Biochemist: The target is a ubiquinol-cytochrome C chaperone-domain-containing protein from Mucoromycotina, possibly a single domain of it: MGYYTISSTAIQVSHELYALCARQAEERCDFYVTACDLPDNYQTWFAITQLHVWMLMVRLRAEKDSKIYTQELVNRLFEDVEERMRGHGISGRIVVGYIKDLIAQFHGSVVTYDEGMCKDDPVLAAALW

The starting design is a 65-residue minibinder: VFSELVDEAERVFKDPKEDGESPETRKELRSILKKGLKFLTKESLSKEEIVVIIEILGIAIILLA

How does it sit?

Structural biologist: Mainly on its fourth helix. Binder Val51, Ile54, Leu57, Ile61 and Ile62 cover a largely hydrophobic surface that includes target Leu20, Tyr32, Leu51, Met55 and Leu128. Binder Lys47 and Glu55 form salt bridges with target Glu16 and Arg28, and the third helix adds Leu37 and Leu40. All structures and binding effects here are computed, not measured.

Biochemist: The first mutant has Lys47Tyr, Ile59Leu and Ala65Asn. Lys47 pairs with target Glu16, Ile59 grazes target Arg28, and Ala65 brushes target Ala125 and Trp129. Verdict?

Structural biologist: Predicted to be detrimental. Its placement is too uncertain to read contacts from, though losing lysine's charge may contribute.

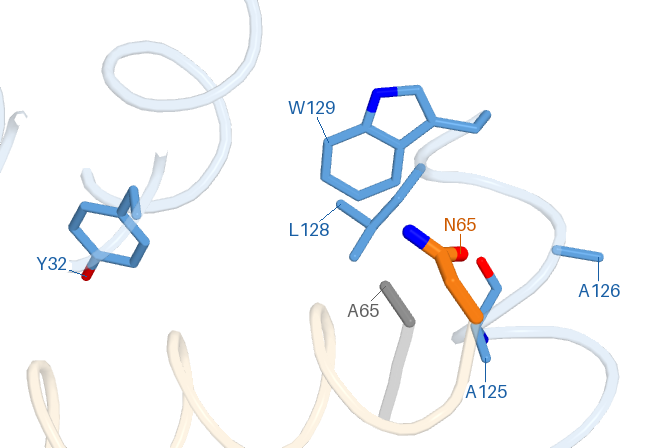
Ala65Asn near target Ala125, Leu128 and Trp129, with the old side chain gray, the new one orange and target residues blue. Each close-up shows one of several predicted models, with close polar atoms joined by dashes; the text goes by what most predictions agree on, which may be fewer bonds.

Biochemist: Glu55Asn, Ile59Asp and Ile62Gln change the partners of target Arg28 and, through Ile62, Tyr32. What happens to the bound state?

Structural biologist: It is predicted to be destabilised, with no reliable pose. Polar groups at 59 and 62 may be costly to bury.

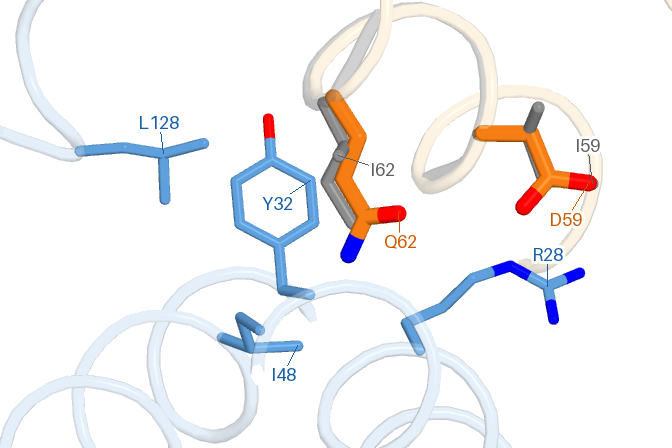
Ile62Gln and Ile59Asp laid onto the earlier pose, near target Arg28, Tyr32 and Ile48.

Biochemist: Take Arg30Tyr, Ile54Trp and Gly58Trp. Arg30 skims target Pro122, Ile54 packs against target His52, Met55 and Leu56, and Gly58 just reaches Met55. Would these mature affinity?

Structural biologist: No, predicted affinity erodes. The pose is uncertain, but two tryptophans a helical turn apart could crowd the interface.

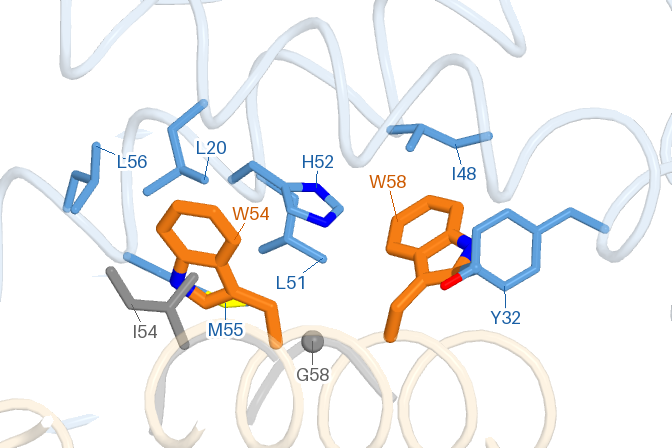
Ile54Trp and Gly58Trp near target Leu51, His52, Met55 and Leu56.

Biochemist: Leu33Thr, Leu37Ala and Glu55Asp shorten residues that graze target Leu124, rest on target Met117 and pair with target Arg28, respectively. Is this stronger than the running best?

Structural biologist: No, it is predicted to be about equivalent. Without a dependable pose, the contacts cannot explain why.

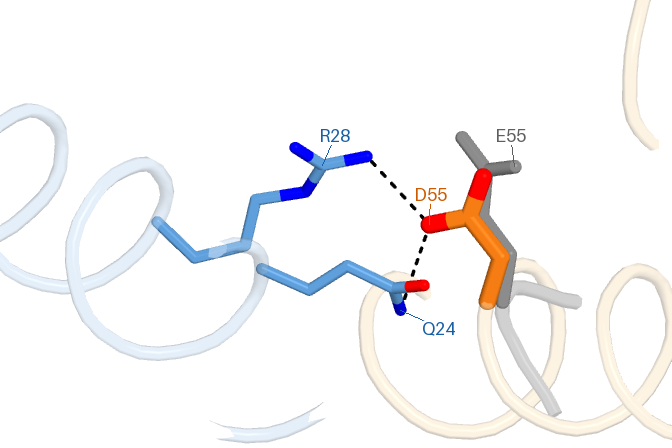
Glu55Asp beside target Gln24 and Arg28.

Biochemist: Would Glu4Pro, Lys34Arg, Leu37Ile and Ala65Leu make the binder better? Glu4 has no steady contact, Lys34 lies against target Asp120, Leu37 against target Met117, and Ala65 near target Trp129.

Structural biologist: Probably not; the prediction looks worse and gives no clear placement. Proline lacks a backbone amide hydrogen and might disturb the first helix.

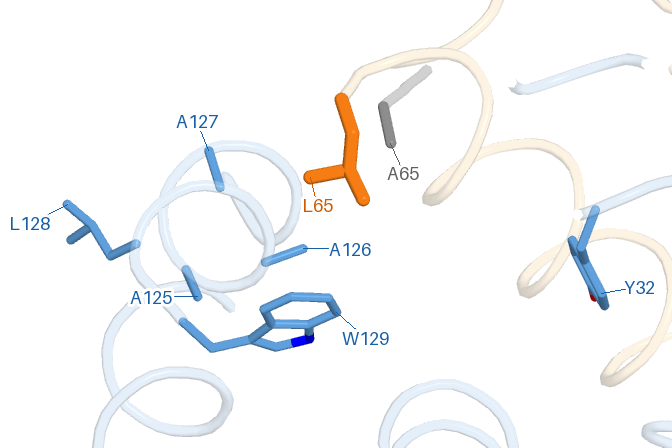
Ala65Leu near target Ala125, Leu128 and Trp129.

Biochemist: Leu40, Ile54 and Leu57 all pack against target Met55. What is the verdict on Leu40Ala, Ile54Lys and Leu57Tyr?

Structural biologist: Detrimental, by prediction, and the docking is unresolved. Methionine suits nonpolar neighbours, so shrinking one and charging another plausibly hurts.

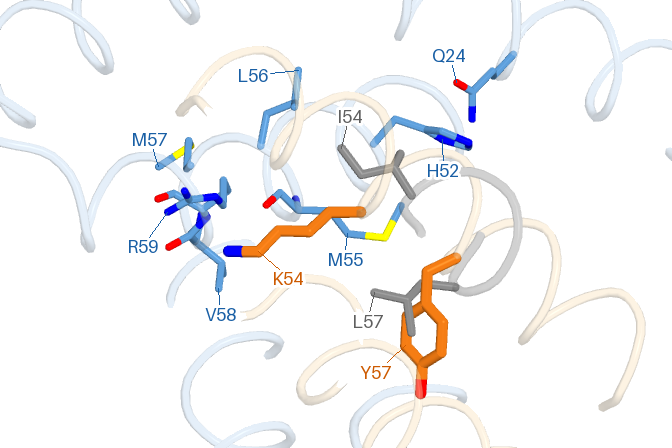
Ile54Lys and Leu57Tyr laid onto the earlier pose, near target His52, Met55 and Leu56.

Biochemist: How do Leu40Tyr, Leu45Tyr, Glu55Tyr and Ile62Leu affect the bound state? Leu40 covers target Met55, Val58 and Arg59, and loop residue Leu45 grazes that arginine. Glu55 and Ile62 meet target Arg28 and Tyr32.

Structural biologist: The modelled complex is destabilised. No trustworthy pose emerges, though the added rings may be hard to accommodate together.

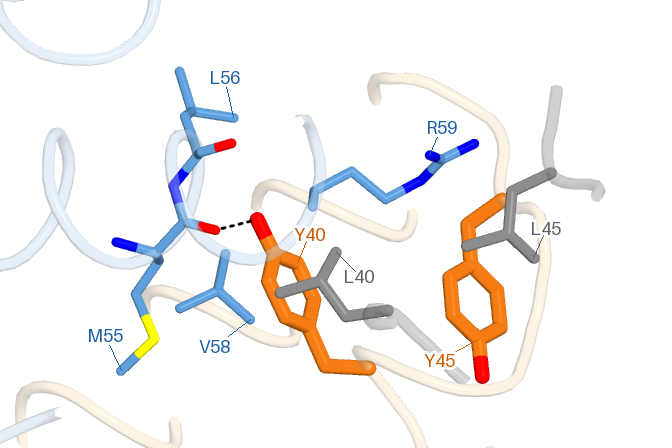
Leu40Tyr and Leu45Tyr near target Met55, Val58 and Arg59.

Biochemist: Are Leu37Tyr, Leu57Ala and Ile59Val affinity-maturing? The original residues touch target Met117, Met55 and, lightly, Arg28.

Structural biologist: No, computed affinity falls. The placement is doubtful, but alanine at 57 could leave target Met55 less well covered.

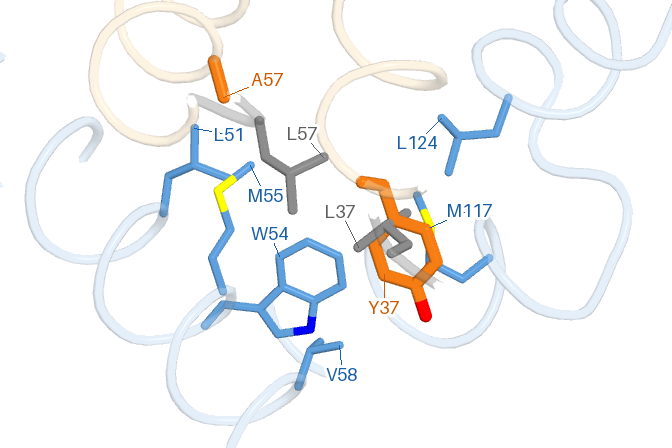
Leu37Tyr and Leu57Ala near target Trp54, Met55 and Met117.

Biochemist: Consider Lys34Arg, Leu40Ile and Ile61Gln. Lys34 meets target Asp120, Leu40 the patch around target Met55, and Ile61 target Leu51 and Leu128. A stronger binder?

Structural biologist: No, weaker in the prediction, with no settled pose. Glutamine's long polar side chain may fit poorly between those leucines.

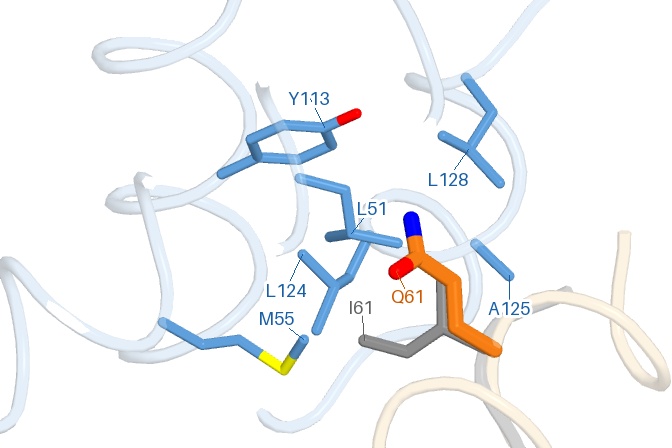
Ile61Gln laid onto the earlier pose, near target Leu51, Leu124 and Leu128.

Biochemist: Would Ile54Asp, Ile59Ala and Ile62Val help? These isoleucines lie by target Met55, Arg28 and Tyr32, respectively.

Structural biologist: Probably not; predicted binding looks worse. The pose is unreliable, but all these replacements remove hydrophobic surface, and aspartate may bury a charge.

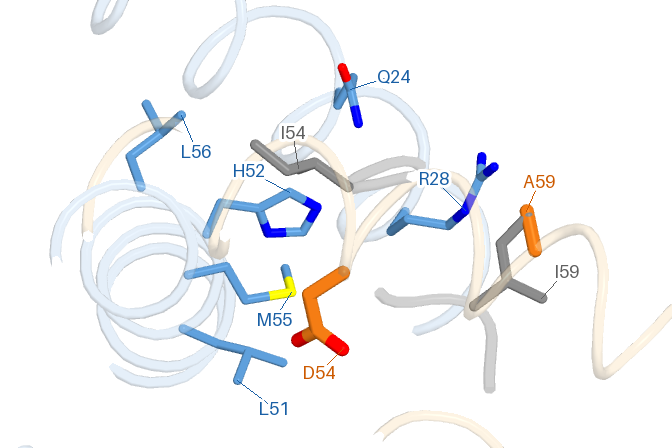
Ile54Asp and Ile59Ala laid onto the earlier pose, near target Arg28, His52 and Met55.

Biochemist: Now Leu37Arg, Glu43Leu, Glu55Phe and Ile61Val. Leu37 rests on target Met117, Glu43 brushes target Arg59, Glu55 pairs with target Arg28, and Ile61 meets target Leu51 and Leu128. Verdict?

Structural biologist: Expected to be detrimental. New contacts cannot be assigned, though arginine seems an awkward partner for Met117.

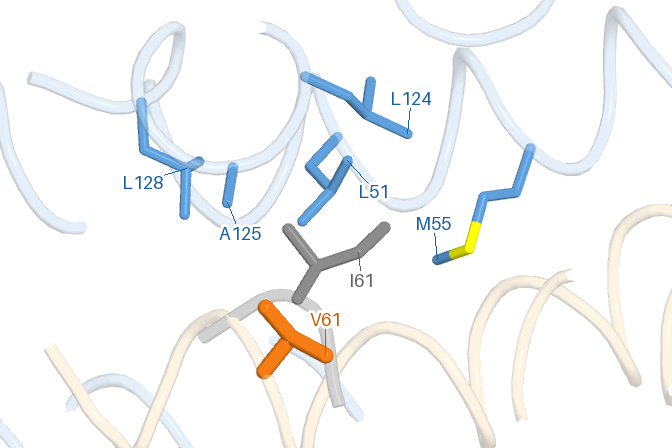
Ile61Val laid onto the earlier pose, near target Leu51, Leu124 and Leu128.

Biochemist: What do Ile54Leu, Gly58Ser and Ile59His do to the bound state? Ile54 packs around target Met55, Gly58 skims it, and Ile59 skims target Arg28.

Structural biologist: They are predicted to destabilise it, again without a clear pose. Position 54 may be sensitive to shape, but the polar newcomers could equally be responsible.

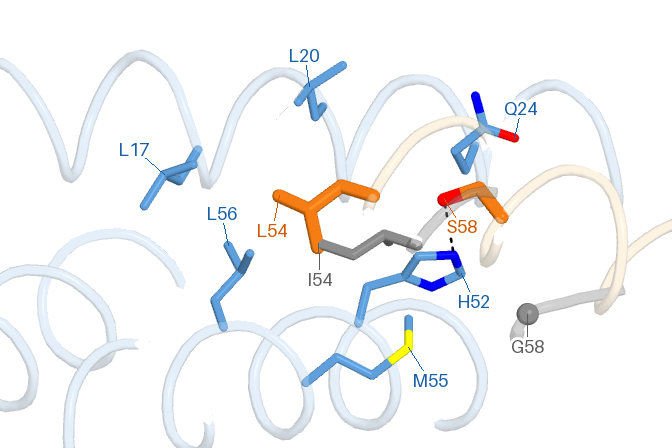
Ile54Leu and Gly58Ser near target His52, Met55 and Leu56.

Biochemist: Would Ser31Lys, Ile59Met and Ile62Phe mature affinity? Ser31 has no steady contact, Ile59 grazes target Arg28, and Ile62 leans on target Tyr32.

Structural biologist: Yes, predicted affinity rises greatly, making this the running best. Phe62 nestles among target Tyr32, Cys36, Leu38, Ala47, Ile48, Leu51 and Leu128. Met59 packs against target Phe31 and makes a backbone hydrogen bond with Tyr32, while Lys31 stays clear of the target. Binder Leu63 also reaches Phe31, and backbone hydrogen bonds link binder Glu43 to target Arg59 and binder Ile54 to target His52, though Lys34 leaves target Asp120. Fuller hydrophobic packing probably explains the gain, but no replacement can claim it alone.

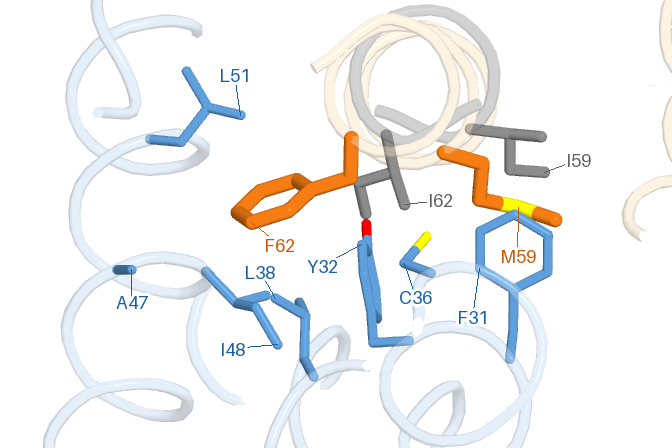
Ile62Phe and Ile59Met among target Phe31, Tyr32, Cys36, Ile48 and Leu51.

Biochemist: On that design, take Leu45Met, Met59Phe and Ala65Asn. Leu45 now packs against target Arg59, Met59 against target Phe31, and Ala65 against target Trp129. Stronger than the running best?

Structural biologist: No, it is predicted to be far weaker. Met45 only grazes Arg59. Phe59 meets target Arg28, Phe31 and Tyr32 but lacks the backbone hydrogen bond, and Asn65 shifts to target Ala125 and Leu128, hydrogen bonding to the Ala125 backbone. Binder Arg30 loses target Pro122, and Ile54 loses its hydrogen bond. A rigid ring may fit less well than flexible methionine, though the contacts hardly explain so large a drop.

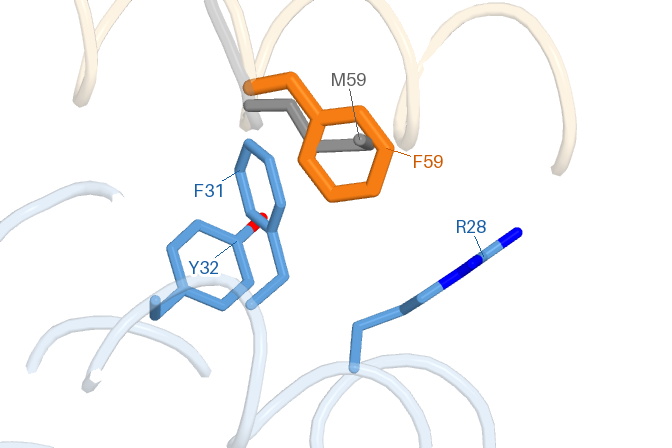
Met59Phe beside target Arg28, Phe31 and Tyr32.

Biochemist: Would Pro16Glu, Arg30Met and Leu45Gln improve things? Pro16 rests on target Phe31 and Ala35, Arg30 on target Pro122, and Leu45 on target Arg59.

Structural biologist: Probably not; predicted binding looks unchanged. Glu16 on the binder makes no steady contact and Met30 merely brushes target Asp121, while Gln45 keeps the packing and adds a hydrogen bond to Arg59. Either these peripheral contacts matter little or gains offset losses.

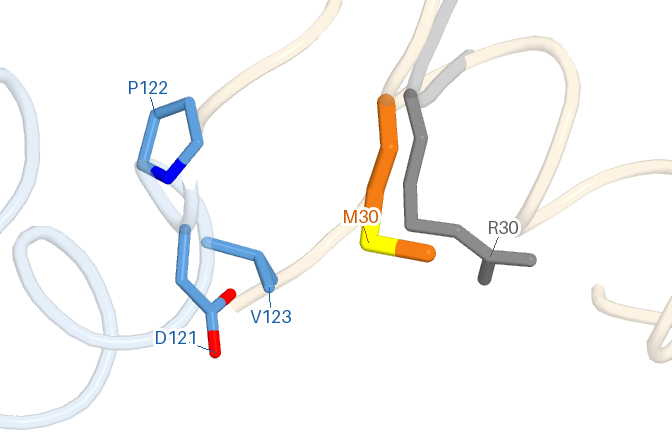
Arg30Met near target Asp121, Pro122 and Val123.

Biochemist: Verdict on Glu18Lys, Glu55Thr and Phe62Leu? Glu18 has no steady contact, Glu55 touches target Gln24 and pairs with Arg28, and Phe62 fills the pocket by target Tyr32.

Structural biologist: Roughly neutral in the prediction, so the running best stands. Lys18 stays clear, and Thr55 hydrogen bonds to Gln24 while packing against Arg28. Leu62 retains only target Tyr32, Leu51 and Leu128, and binder Arg30 loses target Pro122. Neither the salt bridge nor the ring appears essential here, although compensation is possible.

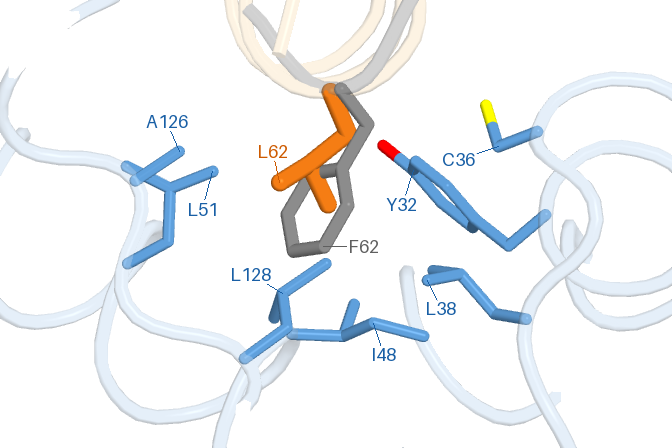
Phe62Leu among target Tyr32, Leu51 and Leu128.

Biochemist: How do Asp19Asn, Gly58Ala and Ile61Thr affect the bound state? Asp19 has no steady contact, Gly58 skims target Tyr32, Leu51, His52 and Met55, and Ile61 packs against target Leu51, Leu124 and Leu128.

Structural biologist: It is predicted to be stabilised, and this becomes the running best. Asn19 stays clear, Ala58 keeps the same light contacts, and Thr61 retains just Leu51. Binder Lys47 and Ile54 gain packing against target Leu17 and Cys21, and Val51 gains a backbone hydrogen bond with target Gln24. The Arg30 contact and the backbone hydrogen bonds of Ile54 and Met59 disappear. Alanine favors helices more than glycine does, so the fourth helix may be steadier and seated differently.

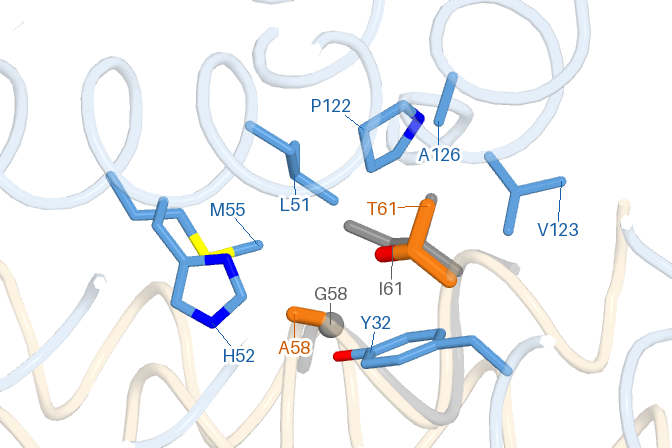
Ile61Thr and Gly58Ala near target Tyr32, Leu51, His52 and Met55.

Biochemist: Are Leu37Phe, Phe39Leu, Glu55Ser and Ala65Gln affinity-maturing on that background? Leu37 packs against target Trp54, Met117 and Pro122, Phe39 has no steady contact, Glu55 meets target Gln24 and Arg28, and Ala65 rests on target Ala127.

Structural biologist: Yes, predicted affinity improves, giving a new running best. Phe37 covers target Trp54, Met55, Met117 and Leu124, Leu39 brushes target Arg59, and Gln65 lies against target Trp129. Ser55 gives up the salt bridge, leaving only light contacts. Binder Phe13 and Met59 gain packing against target Phe31 and Tyr32, and Val51 swaps its hydrogen bond with Gln24 for packing. Phenylalanine plausibly suits that aromatic, methionine-rich patch, but its effect is not isolated.

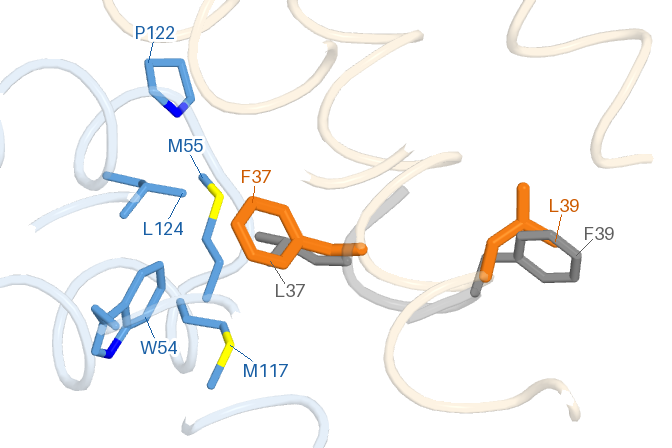
Leu37Phe and Phe39Leu, with target Trp54, Met55, Met117 and Leu124.

Biochemist: Which design is best overall?

Structural biologist: That last mutant, with a confidently modelled interface and far better predicted binding than the start: VFSELVDEAERVFKDPKENGESPETRKELRKILKKGFKLLTKESLSKEEIVVIISILAMATFLLQ

It carries Ser31Lys, Ile59Met and Ile62Phe, then Asp19Asn, Gly58Ala and Ile61Thr, then Leu37Phe, Phe39Leu, Glu55Ser and Ala65Gln.

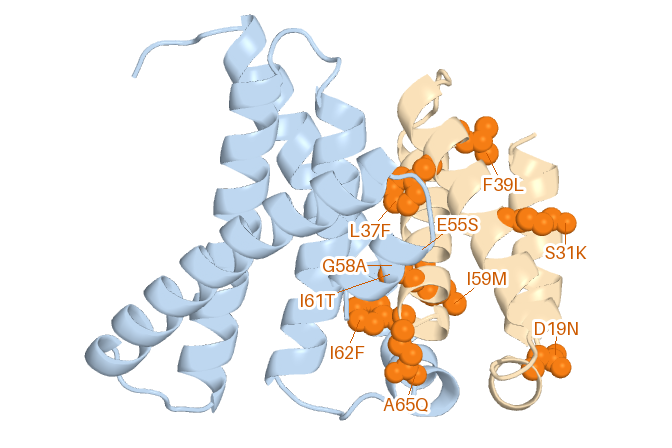
The final complex, with the target pale blue, the binder pale orange and side chains that differ from the start as orange spheres.

Biochemist: So what does this target want from a binder?

Structural biologist: The predictions favor a largely hydrophobic fourth helix: Val51 by target Leu20, Ile54 and Leu57 against target Met55, flexible Met59 and Leu63 by target Phe31, and phenylalanine, or perhaps leucine, at 62 in the pocket by target Tyr32. They favor small Ala58 and Thr61 alongside, with Phe37 and Leu40 extending the packing from the third helix. At the rim, binder Lys47 pairs with target Glu16 and Gln65 rests on target Trp129, while position 55 needs no charge.

They discourage replacing Leu40, Ile54 or Leu57, placing charge at 37 or 59, putting a large residue at 58 or a ring at 59, and making 62 polar. Since every mutant combines replacements, and many lack a reliable pose, these preferences remain inferences.